Tuning a nanobody against a Reinekea PPC domain

A phenylalanine just short of the target's C-terminus is the landmark of this site, a large aromatic ring at the end of a run of strand residues. The target is a PPC domain-containing protein from Reinekea sp., possibly just one domain of it, and the binder is a 120-residue nanobody. All structures here are models, so read every effect on binding as computed, not measured.

Target: QELHYGPVPIAMQSDFLASITGTHDADLYVRFSSSPSTTSYDCRPYNSGSLETCALTAPAGTSSAYVMVRGYSAQASDFELTLTYFPE

Starting nanobody: QVQLQESGGGLVQAGGSLRLSCAASGSISSDYPMGWYRQAPGKEREFVAGINRSGSTSYADSVKGRFTISRDNDTVYLQMNSLKPEDTAVYYCAAHLVRISGRPEELGYWGQGTQVTVSS

A model of the two together, with the target as the first chain:
């Protein structure tokens, strides 16, 4: 199960933070400029537990970020995803 | 309801300094990144500087080395040194996040802006 969010309009060269809480069965993927997949991403944390975080700086020429939450039965109501960023 | 209030704008000669402040009028979580944008007449709004919840800072190339962002709890500051006429703009404070638990909820706050004018 994959839940996709984006494009998120972001200012280039600014910090982008994505955090997920509430379930340990979901994996967080972040990618600039296009949707992530299990094999294509800029950040995929491997920490166990109920908190996963990606902290990235948008490269020059980047105007969007995409986020995927993936899990066996990932439902949007099973977790809280927080995106903190500087909008374009 | 939270409101952001900018202060510290004004008229200054090139080479001078100004310090902008942005204070939240209500409770704002320390989780919010806070930052500054500016918009000059006839131009698109552009990001200037930001500070995230960990204290990590980021800057547009045009202001690096001249501007410094800092934060004390719910108040964020922008120290602007070596000002140039090109820095003339309305400066906006912003705090922004999106929470998604079921339905996306965008929680964004923008100030009304403070004018900075740099004369040659």
């Amino acid at each position: 199960q994959e839940l996709h969010y984006g494009p998120v309009p972001i200012a280039m060269q600014s910090d982008f933070l994505a955090s997920i809480t509430g379930t340990h069965d979901a994996d967080l993927y972040v990618r600039f400029s296009s949707s992530p997949s299990t094999t294509s991403y800029d950040c995929r944390p491997y920490n166990s537990g109920s908190l996963e975080t990606c902290a990235l700086t948008a490269p020059a020429g980047t105007s969007s970020a995409y986020v995927m939450v993936r899990g066996y039965s990932a439902q949007a109501s099973d977790f809280e995803l927080t995106l903190t960023y500087f909008p374009e | 309801q939270v409101q952001l209030q900018e202060s510290g704008g004004g008229l200054v000669q090139a080479g001078g300094s100004l310090r902008l402040s942005c204070a939240a009028s209500g409770s704002i979580s320390s989780d919010y990144p806070m930052g500054w944008y500016r918009q000059a007449p006839g131009k698109e709004r552009e990001f200037v500087a930001g500070i995230n919840r960990s204290g990590s800072t980021s800057y547009a190339d045009s202001v690096k080395g001249r501007f410094t962002i800092s934060r004390d709890n719910d108040t964020v500051y922008l120290q602007m040194n070596s000002l140039k006429p090109e820095d003339t703009a309305v400066y906006y404070c912003a705090a922004h996040l999106v929470r998604i638990s079921g339905r996306p909820e965008e929680l964004g706050y923008w100030g009304q802006g403070t004018q900075v004018t740099v004369s040659s």

Numbering is sequential along each chain. At the start, the nanobody's Pro33, Tyr37 and Phe47 surround that landmark, Phe86. CDR2 meets the target's Asp15, while CDR3 pairs backbone to backbone with its Leu81 and Leu83. Each round modifies the current lead, initially this starting design.

1. I51R, in CDR2, leaves predicted affinity about the same and is not kept. Isoleucine and arginine both only graze the target's Phe86, so the added charge has no evident partner.

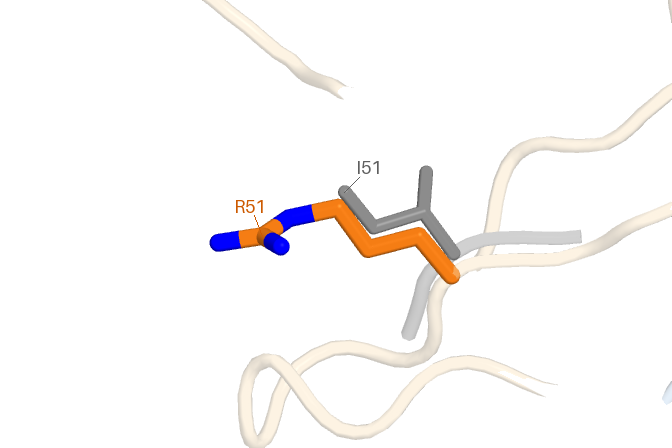
Close-up of I51R, with the old side chain gray and the new one orange; target residues, blue in these close-ups, are too distant to appear here. Only one of the repeated predictions is pictured each time, with dashes for its possible hydrogen bonds; the text goes by what most predictions agree on, which may be fewer bonds.

2. D31E, in CDR1, makes no real difference to predicted binding and is dropped. The longer acid still only brushes the target's Thr84. Elsewhere, the binder's Tyr37 loses contact with Phe86, at no apparent cost.

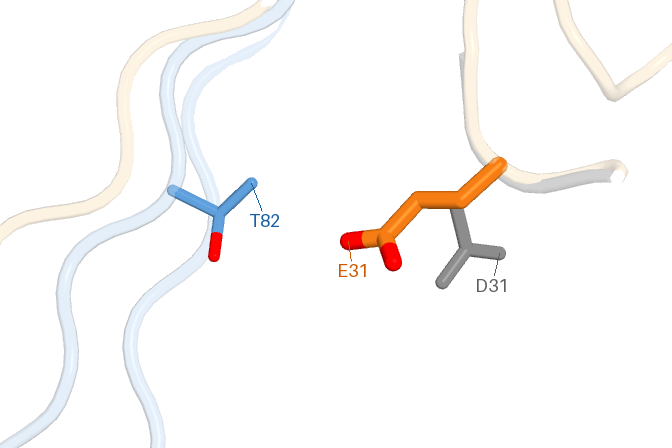
D31E shown with the target's Thr82.

3. S101F and G102I, both in CDR3, together match the current lead in silico and are set aside. Phe101 rests against the target's Glu80 as serine did. Ile102 loses glycine's backbone hydrogen bond to the target's Ala76, and the binder's Arg99 no longer lies against Glu80. The larger ring might offset these losses, but neither substitution is tested alone.

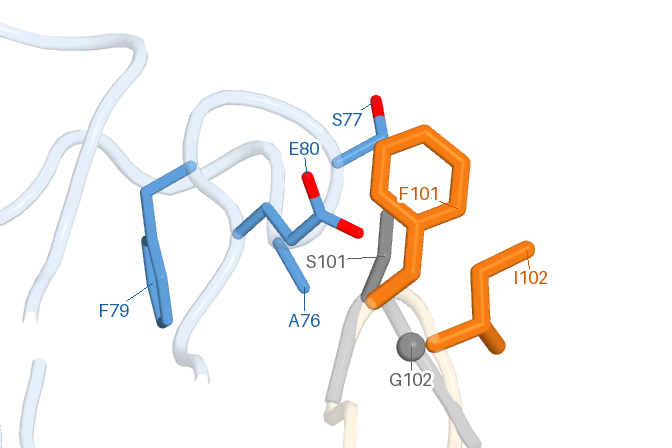
S101F and G102I with the target's Ala76, Ser77, Phe79 and Glu80.

4. S56K, in CDR2, is expected to leave affinity essentially unchanged, so serine stays. Lysine replaces a hydrogen bond to the target's Asp15 with a salt bridge and close contact, and also hydrogen-bonds to the target's Thr57. The binder's Tyr37 loses its Phe86 contact. Perhaps desolvating and ordering a flexible lysine cancels the benefit.

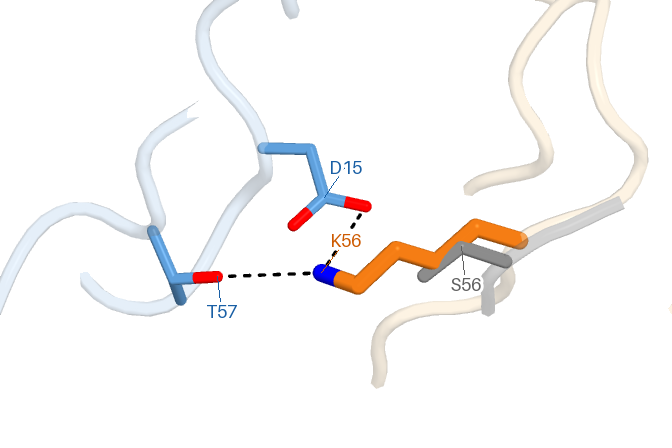
S56K with the target's Asp15 and Thr57.

5. I100E, in CDR3, gives similar predicted binding and is not adopted. Glutamate keeps the backbone bond to the target's Leu81, still touches Tyr5 and Leu81, and also reaches Leu83. The binder's Leu97 loses contact with Thr84. The retained backbone pairing may help explain why a charge is tolerated among these hydrophobic neighbors.

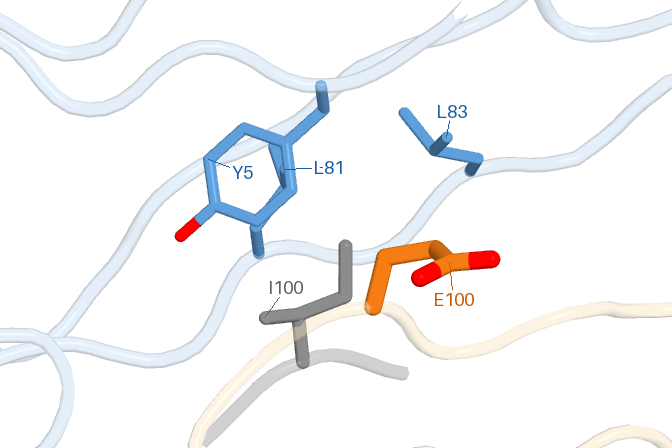
I100E with the target's Tyr5, Leu81 and Leu83.

6. With H96W, in CDR3, predicted affinity holds level, and histidine remains. Both residues hydrogen-bond to the target's Tyr85 and lie against Tyr85 and Pro87. Each offers a flat ring with an NH group, which plausibly makes them interchangeable here.

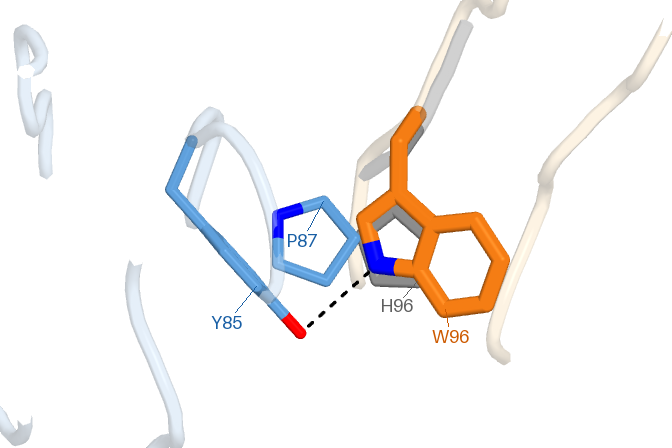
H96W with the target's Tyr85 and Pro87.

7. S58Y, in CDR2, underperforms in silico and is rejected. Serine sits against the target's Ser14, whereas the tyrosine variant cannot be placed reliably, so its contacts are unknown. Crowding by the large ring is one possible cause.

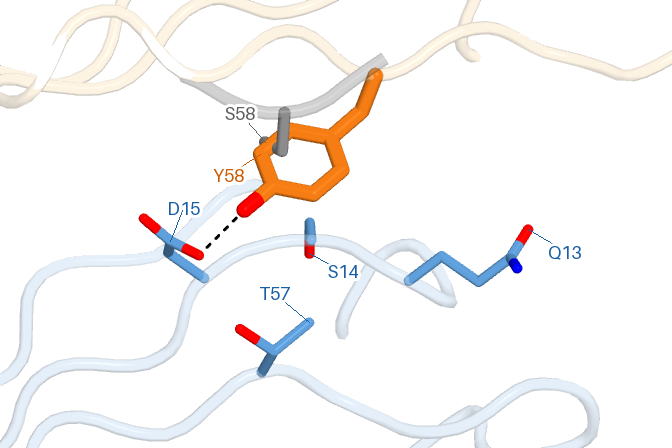
S58Y with the target's Gln13, Ser14, Asp15 and Thr57.

8. R53S in CDR2 and V98L in CDR3 are together expected to enhance affinity, and this design becomes the current lead. Ser53 gives up most of arginine's contact with the target's Leu17. Leu98 keeps the backbone bond to the target's Leu83, while its side chain contact shifts from Tyr85 to Leu83, a natural hydrophobic match. The binder's Glu106 gains a hydrogen bond to Tyr85. The credit cannot be divided between the substitutions.

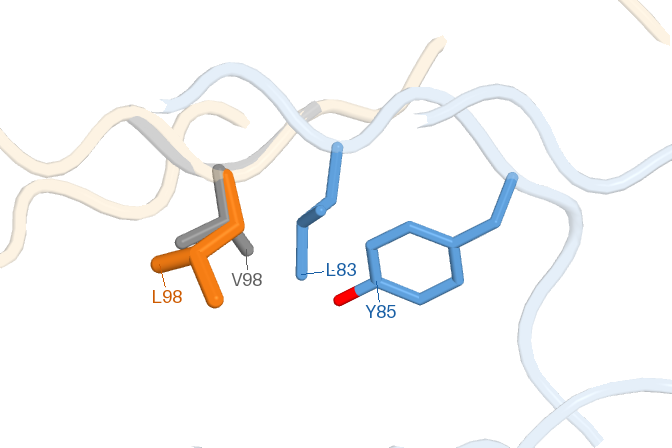
V98L with the target's Leu83 and Tyr85.

9. With D31L and P33A in CDR1, N52I in CDR2 and L98V in CDR3, predicted affinity increases, and all four carry forward. Leu31 forms a backbone hydrogen bond to the target's Thr84, which aspartate only skimmed. Ala33 adds Tyr85 to proline's contacts with Thr84 and Phe86. Ile52 trades a hydrogen bond to Asp15 for packing against Asp15, Thr84 and Phe86. The restored Val98 keeps its backbone bond and touches both Leu83 and Tyr85.

Elsewhere, the binder's His96 gains a bond to the Tyr85 backbone and Leu97 meets Thr82, while Asp61 and Glu106 lose bonds to Gln13 and Tyr85, respectively. A closer nonpolar fit around Phe86 is a reasonable inference, though no substitution is isolated.

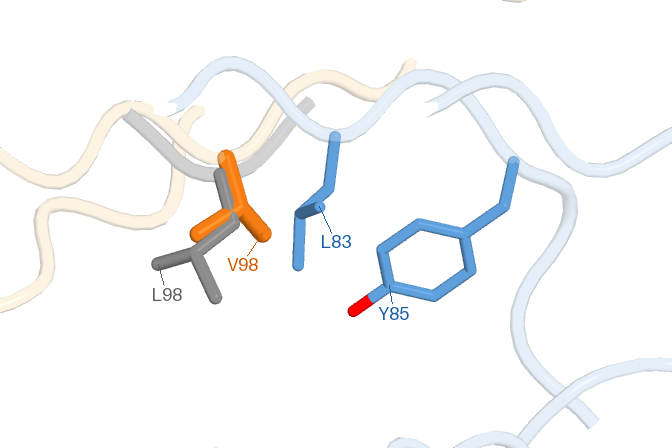
L98V with the target's Leu83 and Tyr85.

10. I100M is predicted to bind more weakly, so isoleucine stays. Methionine preserves the contacts with the target's Tyr5 and Leu81, backbone bond included, while the binder's Leu97 loses touch with Thr82. The contacts do not explain why methionine costs something when glutamate, in an earlier background, did not.

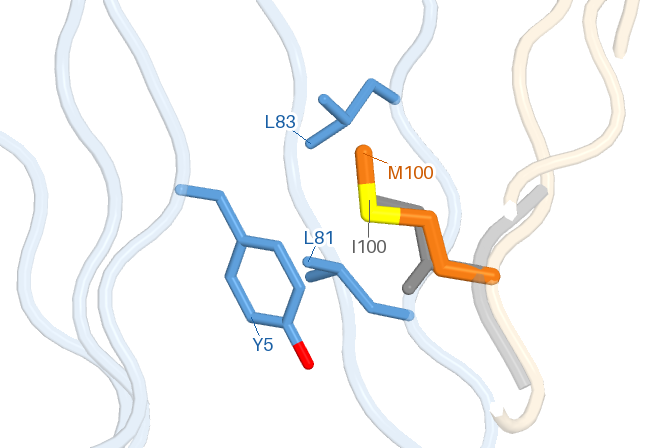
I100M with the target's Tyr5, Leu81 and Leu83.

11. A33P with S58N makes predicted binding far weaker, and both are discarded. Pro33 keeps the target's Thr84 and Phe86 but loses Tyr85. Ser58 in the current lead touches Ser14 and bonds to the Asp15 backbone; asparagine touches both but bonds to the Ser14 backbone instead. The binder's Tyr37 regains Phe86, yet Leu31 loses its bond to Thr84 and Ile52 pulls away from Asp15 and Thr84. Proline's ring may disturb how CDR1 sits, although asparagine could share the blame.

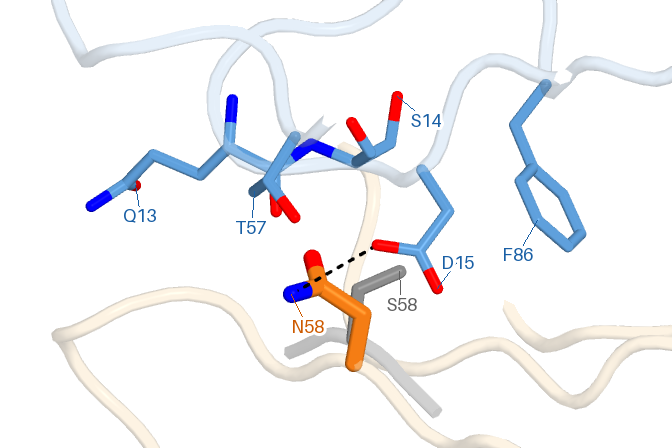
S58N with the target's Gln13, Ser14, Asp15, Thr57 and Phe86.

12. Y32N, in CDR1, is expected to reduce affinity and is not kept. Either residue makes only glancing contact with the target's Thr84, and the binder's Leu97 loses Thr82. Direct contacts say little here; tyrosine may support the nanobody's own loops.

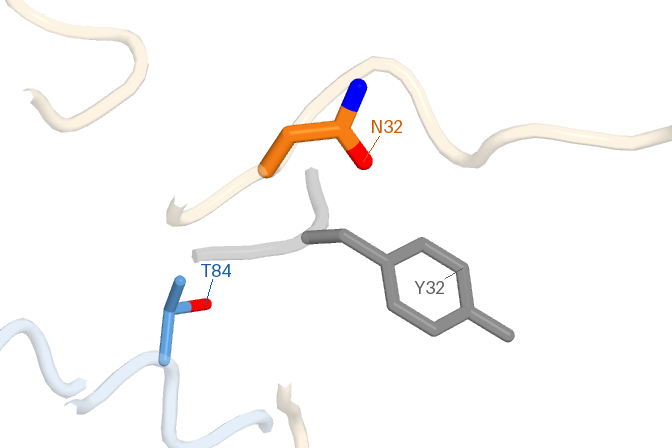
Y32N with the target's Thr84.

13. S54N, in CDR2, performs on a par with the current lead in silico, which stays in place. Serine has no persistent target contact and asparagine just skims the target's Ala55, suggesting a peripheral position.

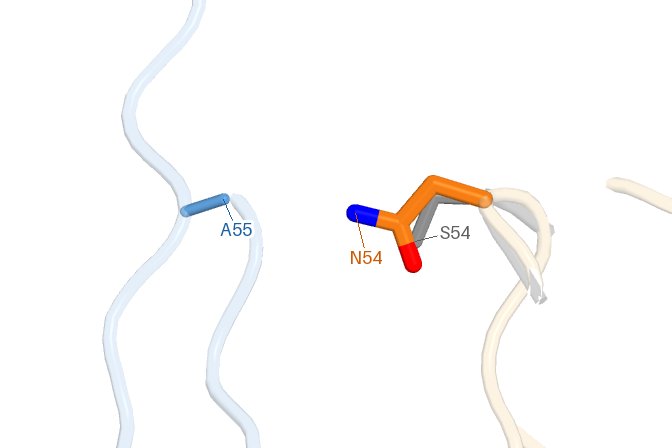
S54N with the target's Ala55.

14. G108D, in CDR3, is predicted to bind more tightly and becomes the current lead. Neither residue makes a lasting contact with the target. Elsewhere, the binder's Ser58 gains a hydrogen bond to Asp15, and Asp61 loses one to Gln13. Any effect is presumably indirect, perhaps through the shape of CDR3.

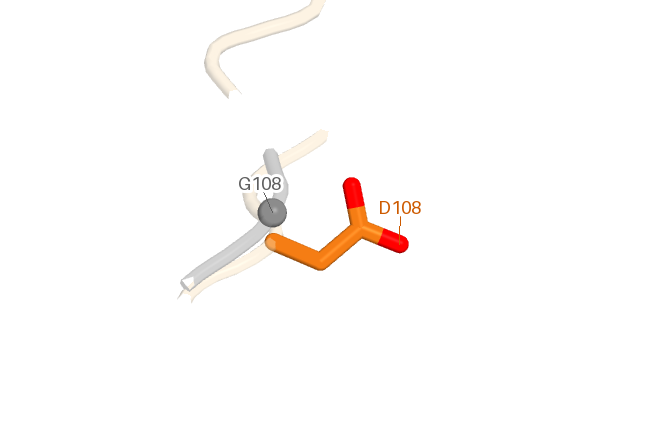
G108D, with no target residue near enough to draw.

15. R99I, in CDR3, outperforms the current lead in silico and is adopted. Arginine formed a salt bridge with the target's Glu80 in the starting design, but by now it only brushes Glu80, Leu81 and Thr82. Isoleucine settles against Glu80, though the binder's Leu97 loses Thr82. Beta-branched residues favor strand conformations, which may suit this paired stretch better than an underused arginine.

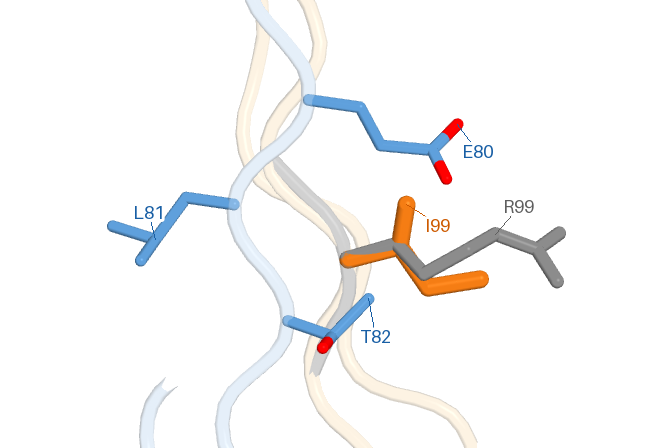
R99I with the target's Glu80, Leu81 and Thr82.

16. With L31F and A33T, both in CDR1, predicted affinity decreases sharply, and the pair is rejected. Phe31 loses leucine's backbone bond and only grazes the target's Thr84. Thr33 keeps alanine's contacts and adds a hydrogen bond to the Tyr85 backbone, while the binder's Phe47 loses Ser14. The extra bulk at either position may shift the loop.

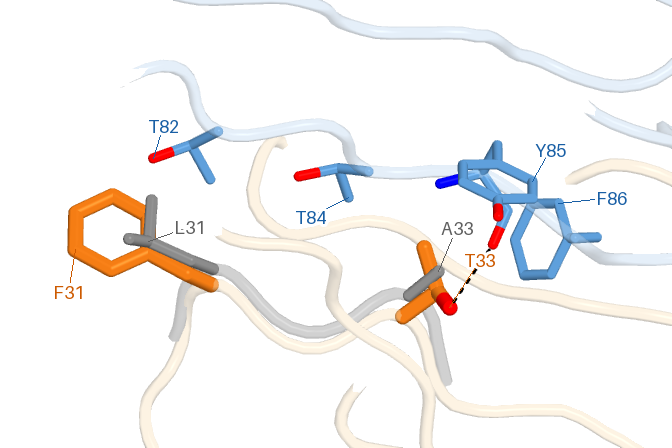
L31F and A33T with the target's Thr82, Thr84, Tyr85 and Phe86.

The best design is the one from round 15, carrying D31L, P33A, N52I, R53S, R99I and G108D. Its interface is modeled with confidence, and its predicted binding is far stronger than the starting design's.

Final nanobody: QVQLQESGGGLVQAGGSLRLSCAASGSISSLYAMGWYRQAPGKEREFVAGIISSGSTSYADSVKGRFTISRDNDTVYLQMNSLKPEDTAVYYCAAHLVIISGRPEELDYWGQGTQVTVSS

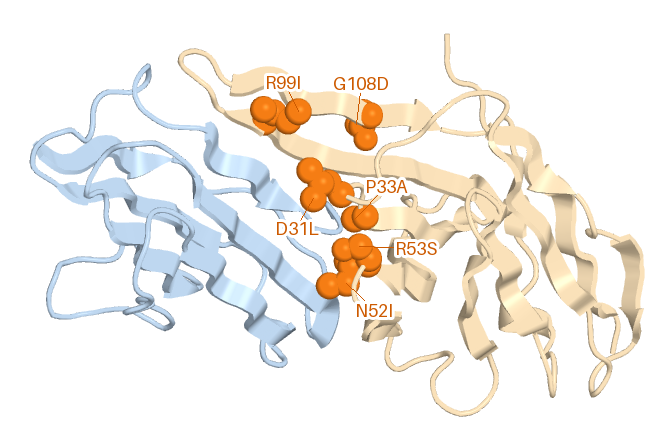
The final complex, with the target pale blue, the binder pale orange and side chains that differ from the start as orange spheres.

So what does this target want? The predictions favor a nonpolar surround for its Phe86, supplied by the binder's Ala33, Phe47 and Ile52, with Leu31 bonding through its backbone to Thr84. They also favor CDR3 pairing with the target's Leu81 and Leu83, using beta-branched Val98, Ile99 and Ile100. Binder position 96 suits a hydrogen-bonding ring against Tyr85 and Pro87, and serines at 56 and 58 suffice for the target's Asp15. Keep the binder's Tyr32 and Asp108, despite their minimal direct contact.

The models argue against tyrosine at binder position 58 and methionine at 100. Be wary of anything larger than alanine at 33, though that evidence comes only from combined substitutions. Finally, an added salt bridge or hydrogen bond does not by itself raise predicted affinity, so check what the neighboring residues give up.